# A nanobody against a BolA family regulator: reading the interface residue by residue

Target, a BolA family transcriptional regulator from Gammaproteobacteria, possibly one domain of it: MNEIIIKNKIEEAIDCIDVQVMGDGYHFNVIVVAITFENLSRVRRQQLIYDIFAEEIKSGELHALSIKTLTPSEAAKV

Starting binder, a nanobody of 114 residues: QVQLQESGGGLVQAGGSLRLSCAASGSITSNIAMGWYRQAPGKQREFVAISHKTTTLAAGSVKGRFTISRDNAKNTVYLQMNSLEPEDTAVYYCNVFQSGLNYWGQGTQVTVSA

Co-folded model of the target and the binder:
């Protein structure tokens, strides 16, 4: 697994305004900004992202995935 | 920078309709999200509807009554508000999200009388 593969899989599954992936090939940190998050709880947003990688997590190809999920409003309040 | 111009607010009786418009100008890219938020007296600003590319989303409280649409050639977003209720009374704000930044309009008042 690498950052490009993770980013592409997220963008294929979700209409993303922004996706940032950083990692070392083993543990990845992900920030996703998407309009579909506006009506979802934070838990539901996280589950949606984890479901994309269910097989890779099960197989061990993706060991650790830390996810930050933001609505457009949340992303811009800084 | 992005500038927003809102229009279409006003006074309407319950059951009536209004159409809000918001035109964005300035440094506009193809990857913008455009939408509507509202703030009723004494309440926090709340999400109403948003559009990005072909994806749209409306808040549950307005689903089926409000429809968001956009004209990408004009960088303009619309909010068609049908079956208005007094509880929809609020200042409606246009929002644009582009390149990690939010831009807000000045707001347009919508008042729904019983």
């Amino acid at each position: 697994m690498n950052e490009i593969i993770i980013k592409n899989k997220i963008e294929e599954a979700i209409d993303c305004i922004d996706v940032q992936v950083m990692g070392d090939g083993y543990h990845f940190n992900v920030i996703v900004v998407a309009i579909t998050f506006e009506n979802l709880s934070r838990v539901r947003r996280q589950q949606l992202i984890y479901d994309i990688f269910a097989e890779e997590i099960k197989s061990g190809e993706l060991h650790a995935l830390s996810i930050k999920t933001l609505t457009p409003s949340e992303a811009a309040k800084v | 920078q992005v500038q927003l111009q809102e229009s279409g607010g006003g006074l309407v009786q319950a059951g009536g309709s209004l159409r809000l418009s918001c035109a964005a100008s300035g440094s506009i890219t193809s990857n913008i999200a455009m939408g509507w938020y509202r703030q009723a007296p004494g309440k926090q600003r709340e999400f109403v509807a948003i559009s990005h590319k072909t994806t749209t989303l409306a808040a549950g409280s307005v689903k089926g009554r409000f429809t968001i649409s956009r004209d990408n050639a004009k960088n303009t977003v619309y909010l068609q508000m049908n079956s208005l209720e007094p509880e929809d009374t609020a200042v409606y704000y246009c929002n644009v999200f582009q390149s990690g930044l939010n831009y807000w309009g000045q707001g347009t008042q919508v008042t729904v009388s019983a």

## The site and the binder's footprint

The target surface has three parts. A loop supplies D15 and C16 and runs into a strand with I17, D18 and Q20, while V33 sits on another strand. One helix presents I35 and E38, and a second, near the end of the chain, presents P72, S73, A75 and A76. The site is therefore largely nonpolar, with acidic groups at D15, D18 and E38.

The starting binder covers it mostly with CDR2 and CDR3. In CDR2, I50 packs against I35 and P72, H52 and T55 both hydrogen-bond to D15, and L57 lies over T36 and N39. In CDR3, F97 reaches I17, V33, P72 and A75, while N102 hydrogen-bonds to the backbone of P72. Framework residues Y37 and F47 contact the E38 side.

None of this is measured: structures and outcomes alike are computed, each effect being read from how a structure prediction model scores the interface. A variant that comes out ahead becomes the parent for the next one; otherwise the parent stays.

## CDR2 and CDR3 against the two helices

The first variant carries the mutation I50F, in CDR2, and comes out behind the parent in the prediction. In the parent, I50 packs on target residues I35 and P72. The model cannot place F50 with confidence, so that packing is no longer assured. Phenylalanine is also nonpolar, so its larger, flat ring is the likelier problem.

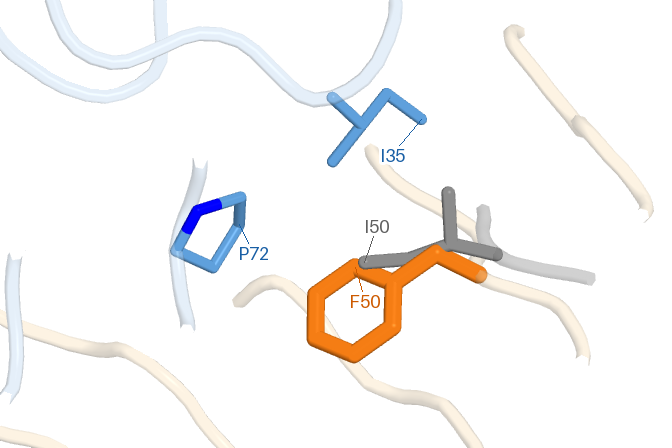
I50F in close-up, with the old side chain gray, the new one orange and target residues I35 and P72 blue. Here and below, any dashes link polar atoms that lie close in one sampled model; a bond that most other predictions lack is treated as absent in the text.

Next is N102S, in CDR3, which comes out level with the parent in the prediction. N102 hydrogen-bonds to the backbone of P72 and packs on A76; the shorter S102 keeps only a marginal touch on A76. The modelled hydrogen bond therefore seems to carry little weight by itself. The parent is unchanged.

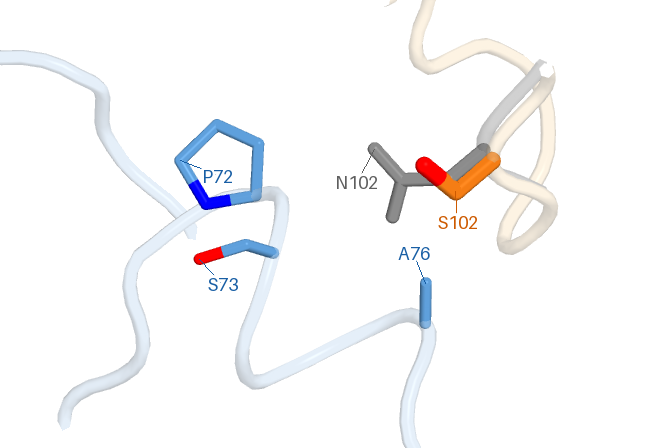
N102S in close-up, with target residues P72, S73 and A76.

The third variant joins two mutations, H52G/N102G, and falls behind the parent in the prediction. H52, in CDR2, hydrogen-bonds to D15 and packs on I17 and I35, and N102 makes the contacts just described. Glycine has no side chain to replace either set, and neither new residue is placed confidently. The pair was changed together, so the loss cannot be assigned to one position.

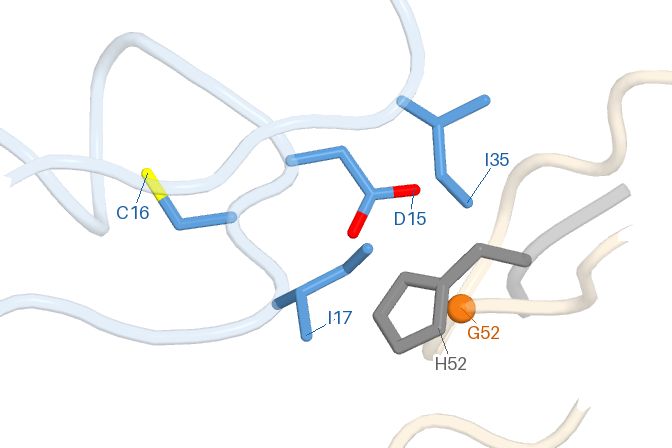
The H52G site in close-up, with target residues D15, C16, I17 and I35.

## The CDR2 tip beside D15

T56E changes a CDR2 residue that only grazes I35, and the variant comes out even with the parent in the prediction. E56 makes no lasting contact with the target. With so little contact on either side of the change, a neutral result is unsurprising, and the parent stays.

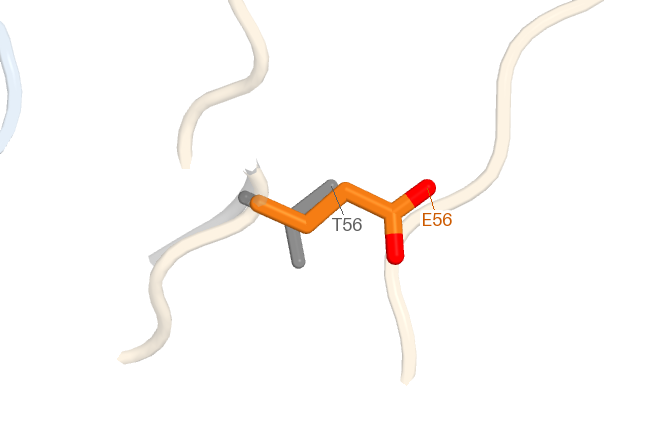
T56E in close-up, where no target residue lies close enough to be drawn.

One position earlier, T55L comes out behind in the prediction. T55 hydrogen-bonds to D15 and packs on I35. Leucine could in principle still offer I35 a nonpolar surface, but it cannot hydrogen-bond to D15 through its side chain, and the model gives L55 no dependable position. Losing the polar partner for D15 is a plausible reason.

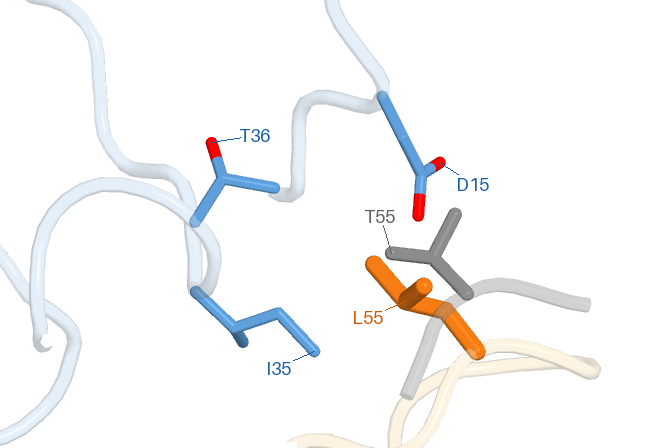
T55L in close-up, with target residues D15, I35 and T36.

H52N, tested alone, also ends up behind the parent in the prediction. The histidine's hydrogen bond to D15 and its packing on I17 and I35 give way to an asparagine whose placement is uncertain. Asparagine is polar too, but smaller and without an aromatic ring, so it probably covers the two isoleucines less well.

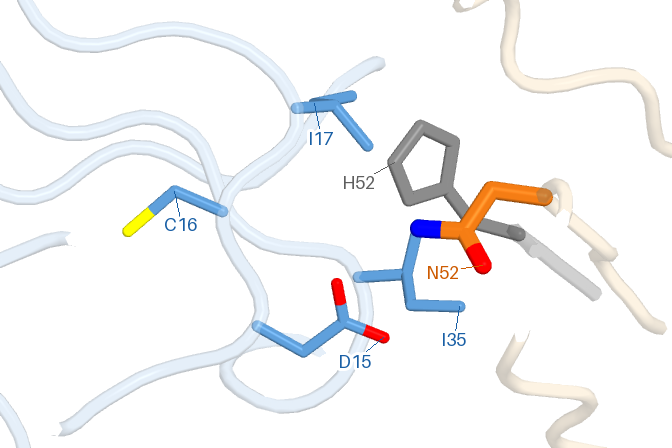
H52N in close-up, with target residues D15, C16, I17 and I35.

The double variant K53R/T56V finishes level with the parent in the prediction. K53 barely reaches D15 at this stage, whereas R53 forms a salt bridge with D15 and hydrogen-bonds to the backbone of C16. V56, like T56 before it, contributes no firm contact. Opposite charges suit each other here, yet the added contacts bring no predicted gain, and the contacts do not say why.

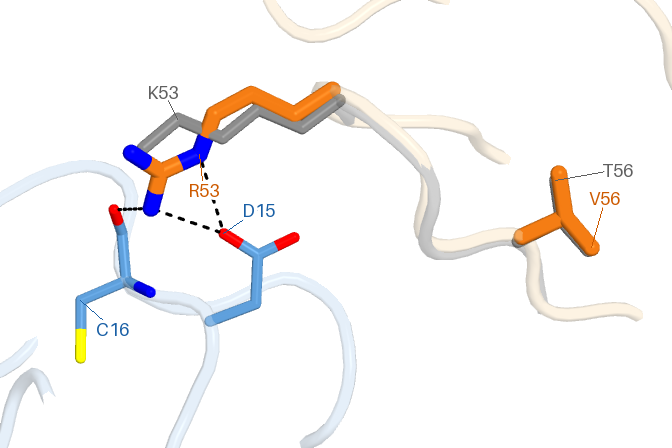
K53R/T56V in close-up, with target residues D15 and C16.

## The CDR2 core: positions 50 to 52

Position 50 returns with I50R, which comes out behind in the prediction. The parent's isoleucine sits against I35 and P72, two nonpolar neighbours. Arginine brings a long, positively charged side chain that the model cannot settle, and a charge is probably a poor match for those neighbours, even with E38 nearby.

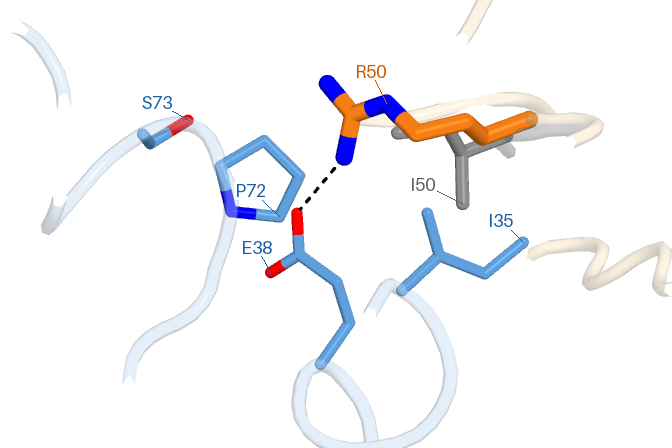
I50R in close-up, with target residues I35, E38, P72 and S73.

I50P follows, and it too trails the parent in the prediction. Proline is nonpolar but smaller than isoleucine, and its ring restricts the backbone. Either property could disturb the packing on I35 and P72; the model shows only that P50 has no confident placement.

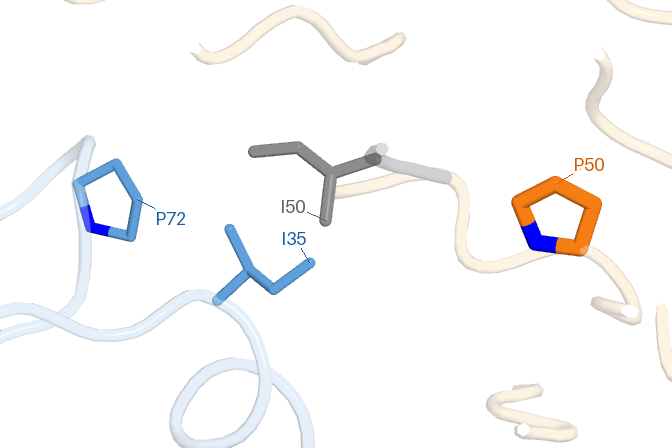
I50P in close-up, the variant laid onto the earlier design's pose, with target residues I35 and P72.

H52E puts an acid where the histidine faces D15, and it comes out behind the parent in the prediction. H52's contacts with D15, I17 and I35 are not reliably replaced. Here charge offers a simple inference: glutamate and D15 are both negative and should repel each other.

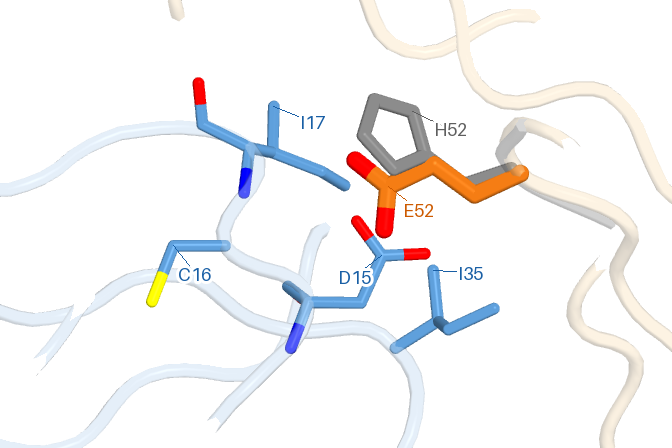
H52E in close-up, the variant laid onto the earlier design's pose, with target residues D15, C16, I17 and I35.

S51Y/H52W enlarges two neighbouring CDR2 side chains, and the variant lands behind in the prediction. S51 hardly meets I35 in the parent, while H52 is the well-connected one. Neither Y51 nor W52 is modelled with confidence. Two bulky rings may simply be too much for the space, though the pair does not reveal which matters more.

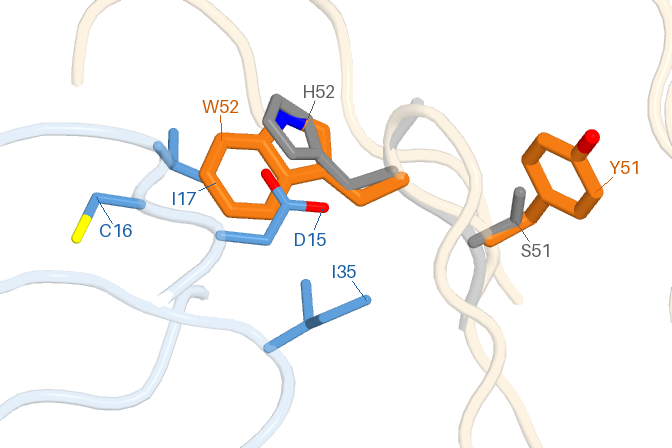
S51Y/H52W in close-up, the variant laid onto the earlier design's pose, with target residues D15, C16, I17 and I35.

## The end of CDR2 and the CDR3 loop

A59N lies at the far end of CDR2 and comes out on a par with the parent in the prediction. A59 only brushes N39 on the target, and N59 does the same. The added polar group finds no firm partner, which fits the flat result, and the parent stays as it was.

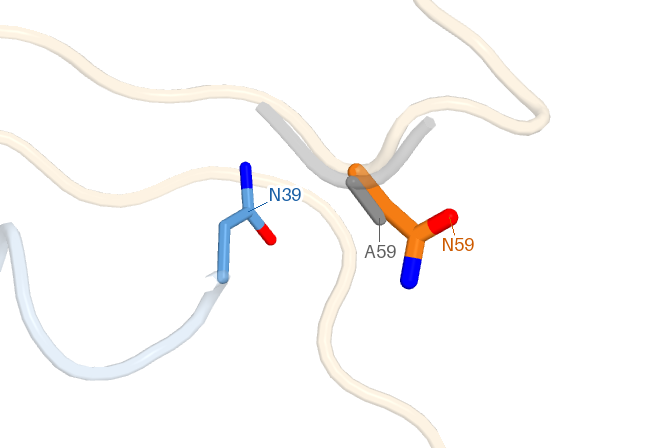
A59N in close-up, with target residue N39.

S99N, in CDR3, comes out ahead in the prediction and becomes the new parent. Neither S99 nor N99 has a steady contact with the target, so the change in score has no direct explanation at this position. Elsewhere, L57 now packs on I35 but leaves N39, H52 loses its packing on I35, and the backbone hydrogen bond from A58 to N39 disappears. That balance does not account for the gain either.

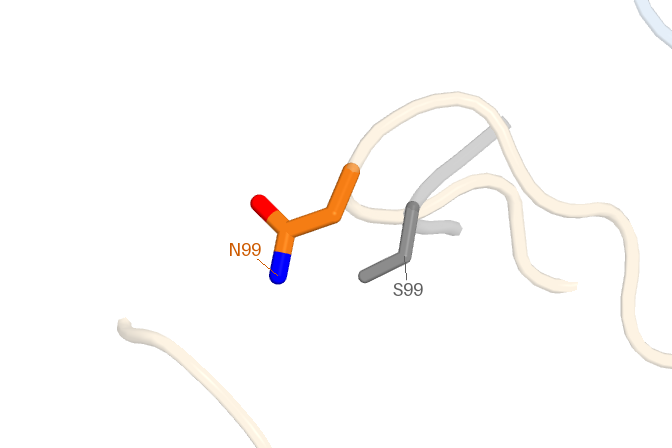
S99N in close-up, where no target residue lies close enough to be drawn.

Built on the N99 parent, T55V/N95R falls far behind in the prediction. T55 still hydrogen-bonds to D15 and packs on I35, while N95, at the start of CDR3, has no steady target contact. Both new side chains are poorly defined in the model. Valine is close to threonine in size but lacks its hydroxyl group, so losing the link to D15 may contribute; the arginine may matter as well, and the pair leaves the two unresolved.

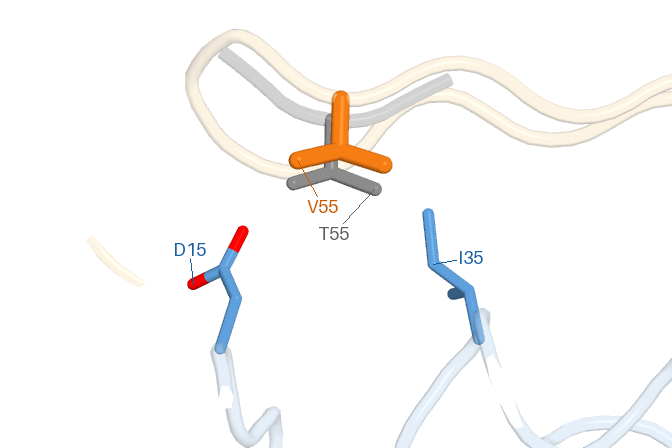
The T55V site in close-up, with target residues D15 and I35.

## CDR3 position 97 over the strands

F97V comes out behind the parent in the prediction. In the N99 parent, F97 packs on I17, D18 and A75. V97 packs only on P72, and the whole pose shifts: H52 regains I35 and N31 hydrogen-bonds to the backbone of I17, but L57 loses I35, N102 loses its hydrogen bond to the backbone of A75, and W104 loses A76. Valine is probably too short to fill the phenylalanine's place.

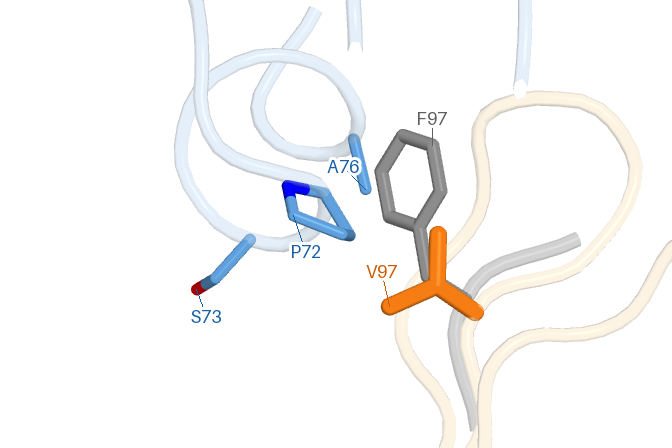
F97V in close-up, the old binder laid onto the new pose, with target residues P72, S73 and A76.

F97L tests another nonpolar side chain at the same position, comes out ahead in the prediction and is carried forward. L97 keeps I17 and D18 and exchanges A75 for V33. Leucine reaches further than valine and is less bulky than phenylalanine, which may suit this nonpolar patch. K53, itself unchanged, now forms a salt bridge with D15.

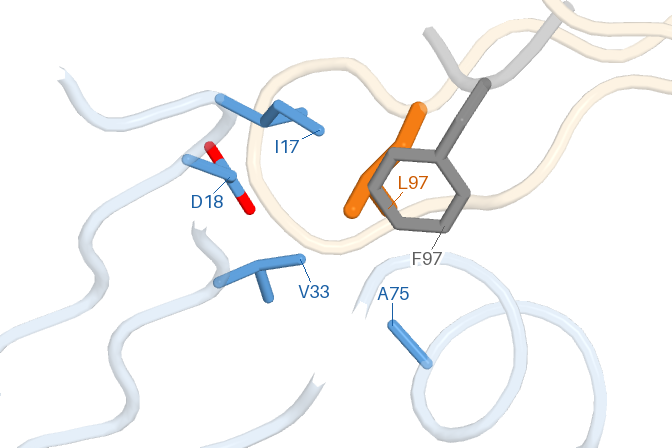
F97L in close-up, with target residues I17, D18, V33 and A75.

## CDR2 opposite E38

L57S/L101I comes out ahead of the L97 parent in the prediction and takes its place. L57 packs on I35 and E38; S57 gives up that packing and hydrogen-bonds to E38 instead. A small polar group is a reasonable partner for an acid. L101, in CDR3, has no steady target contact before or after becoming isoleucine. The contacts therefore point towards position 57, but the mutations arrive together and the credit stays shared.

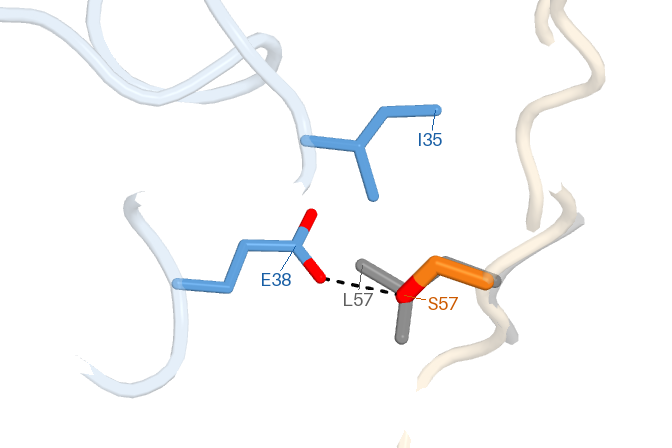
The L57S site in close-up, with target residues I35 and E38.

A58L, the neighbouring CDR2 position, comes out no different from the parent in the prediction. Neither A58 nor L58 holds a steady contact with the target, so the larger nonpolar side chain adds nothing visible at the interface. The parent remains the design with S57 and I101.

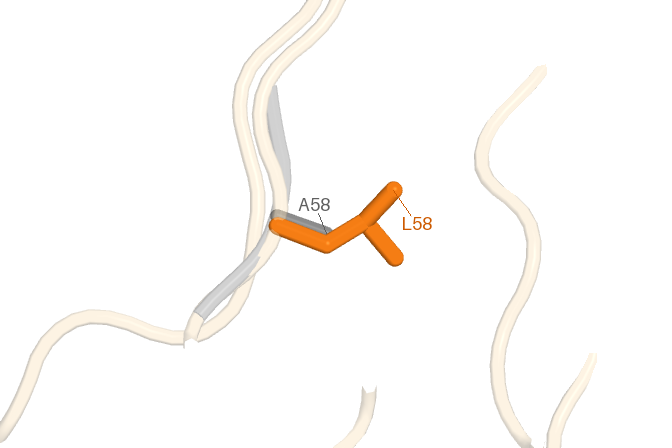
A58L in close-up, where no target residue lies close enough to be drawn.

That parent is the best design overall, carrying L57S, F97L, S99N and L101I: QVQLQESGGGLVQAGGSLRLSCAASGSITSNIAMGWYRQAPGKQREFVAISHKTTTSAAGSVKGRFTISRDNAKNTVYLQMNSLEPEDTAVYYCNVLQNGINYWGQGTQVTVSA

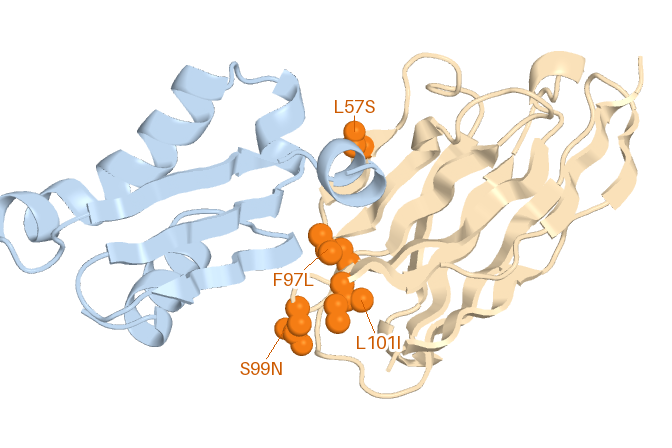
The whole final complex, with the target pale blue, the binder pale orange and the side chains that differ from the start shown as orange spheres.

It comes out far ahead of the starting binder in the prediction, with moderate confidence in the modelled interface. Whether it binds is unknown.

## What this target wants from a binder

The predictions favor a medium-sized nonpolar side chain at binder position 50, against I35 and P72. Isoleucine outranks phenylalanine, arginine and proline there, so extra bulk, charge and a rigid ring are all best avoided. Position 97 also wants a nonpolar side chain, long enough to cover I17, D18 and V33: leucine is preferred to phenylalanine, and valine falls short.

Around D15, the predictions favor keeping H52 and T55. Asparagine and glutamate both do worse at 52, as do glycine and tryptophan in paired variants. At 55, leucine is unfavorable alone and valine is unfavorable alongside N95R. In the final model, K53 takes over the polar contact with D15 through a salt bridge, while H52 packs on I17 and T55 on I35. A positive charge suits D15, although K53R with T56V brought no gain in the starting background.

Opposite E38, a small polar residue such as S57 looks favorable, with the reservation that it was tested only together with L101I. N99 is also favored; its backbone, like that of G100, hydrogen-bonds to D18 in the final model, but the reason for its benefit remains open.

Positions 56, 58 and 59 appear tolerant of the changes tried, and N102 accepts serine without a predicted cost. They offer less leverage than the nonpolar contacts at 50 and 97 or the residues facing D15.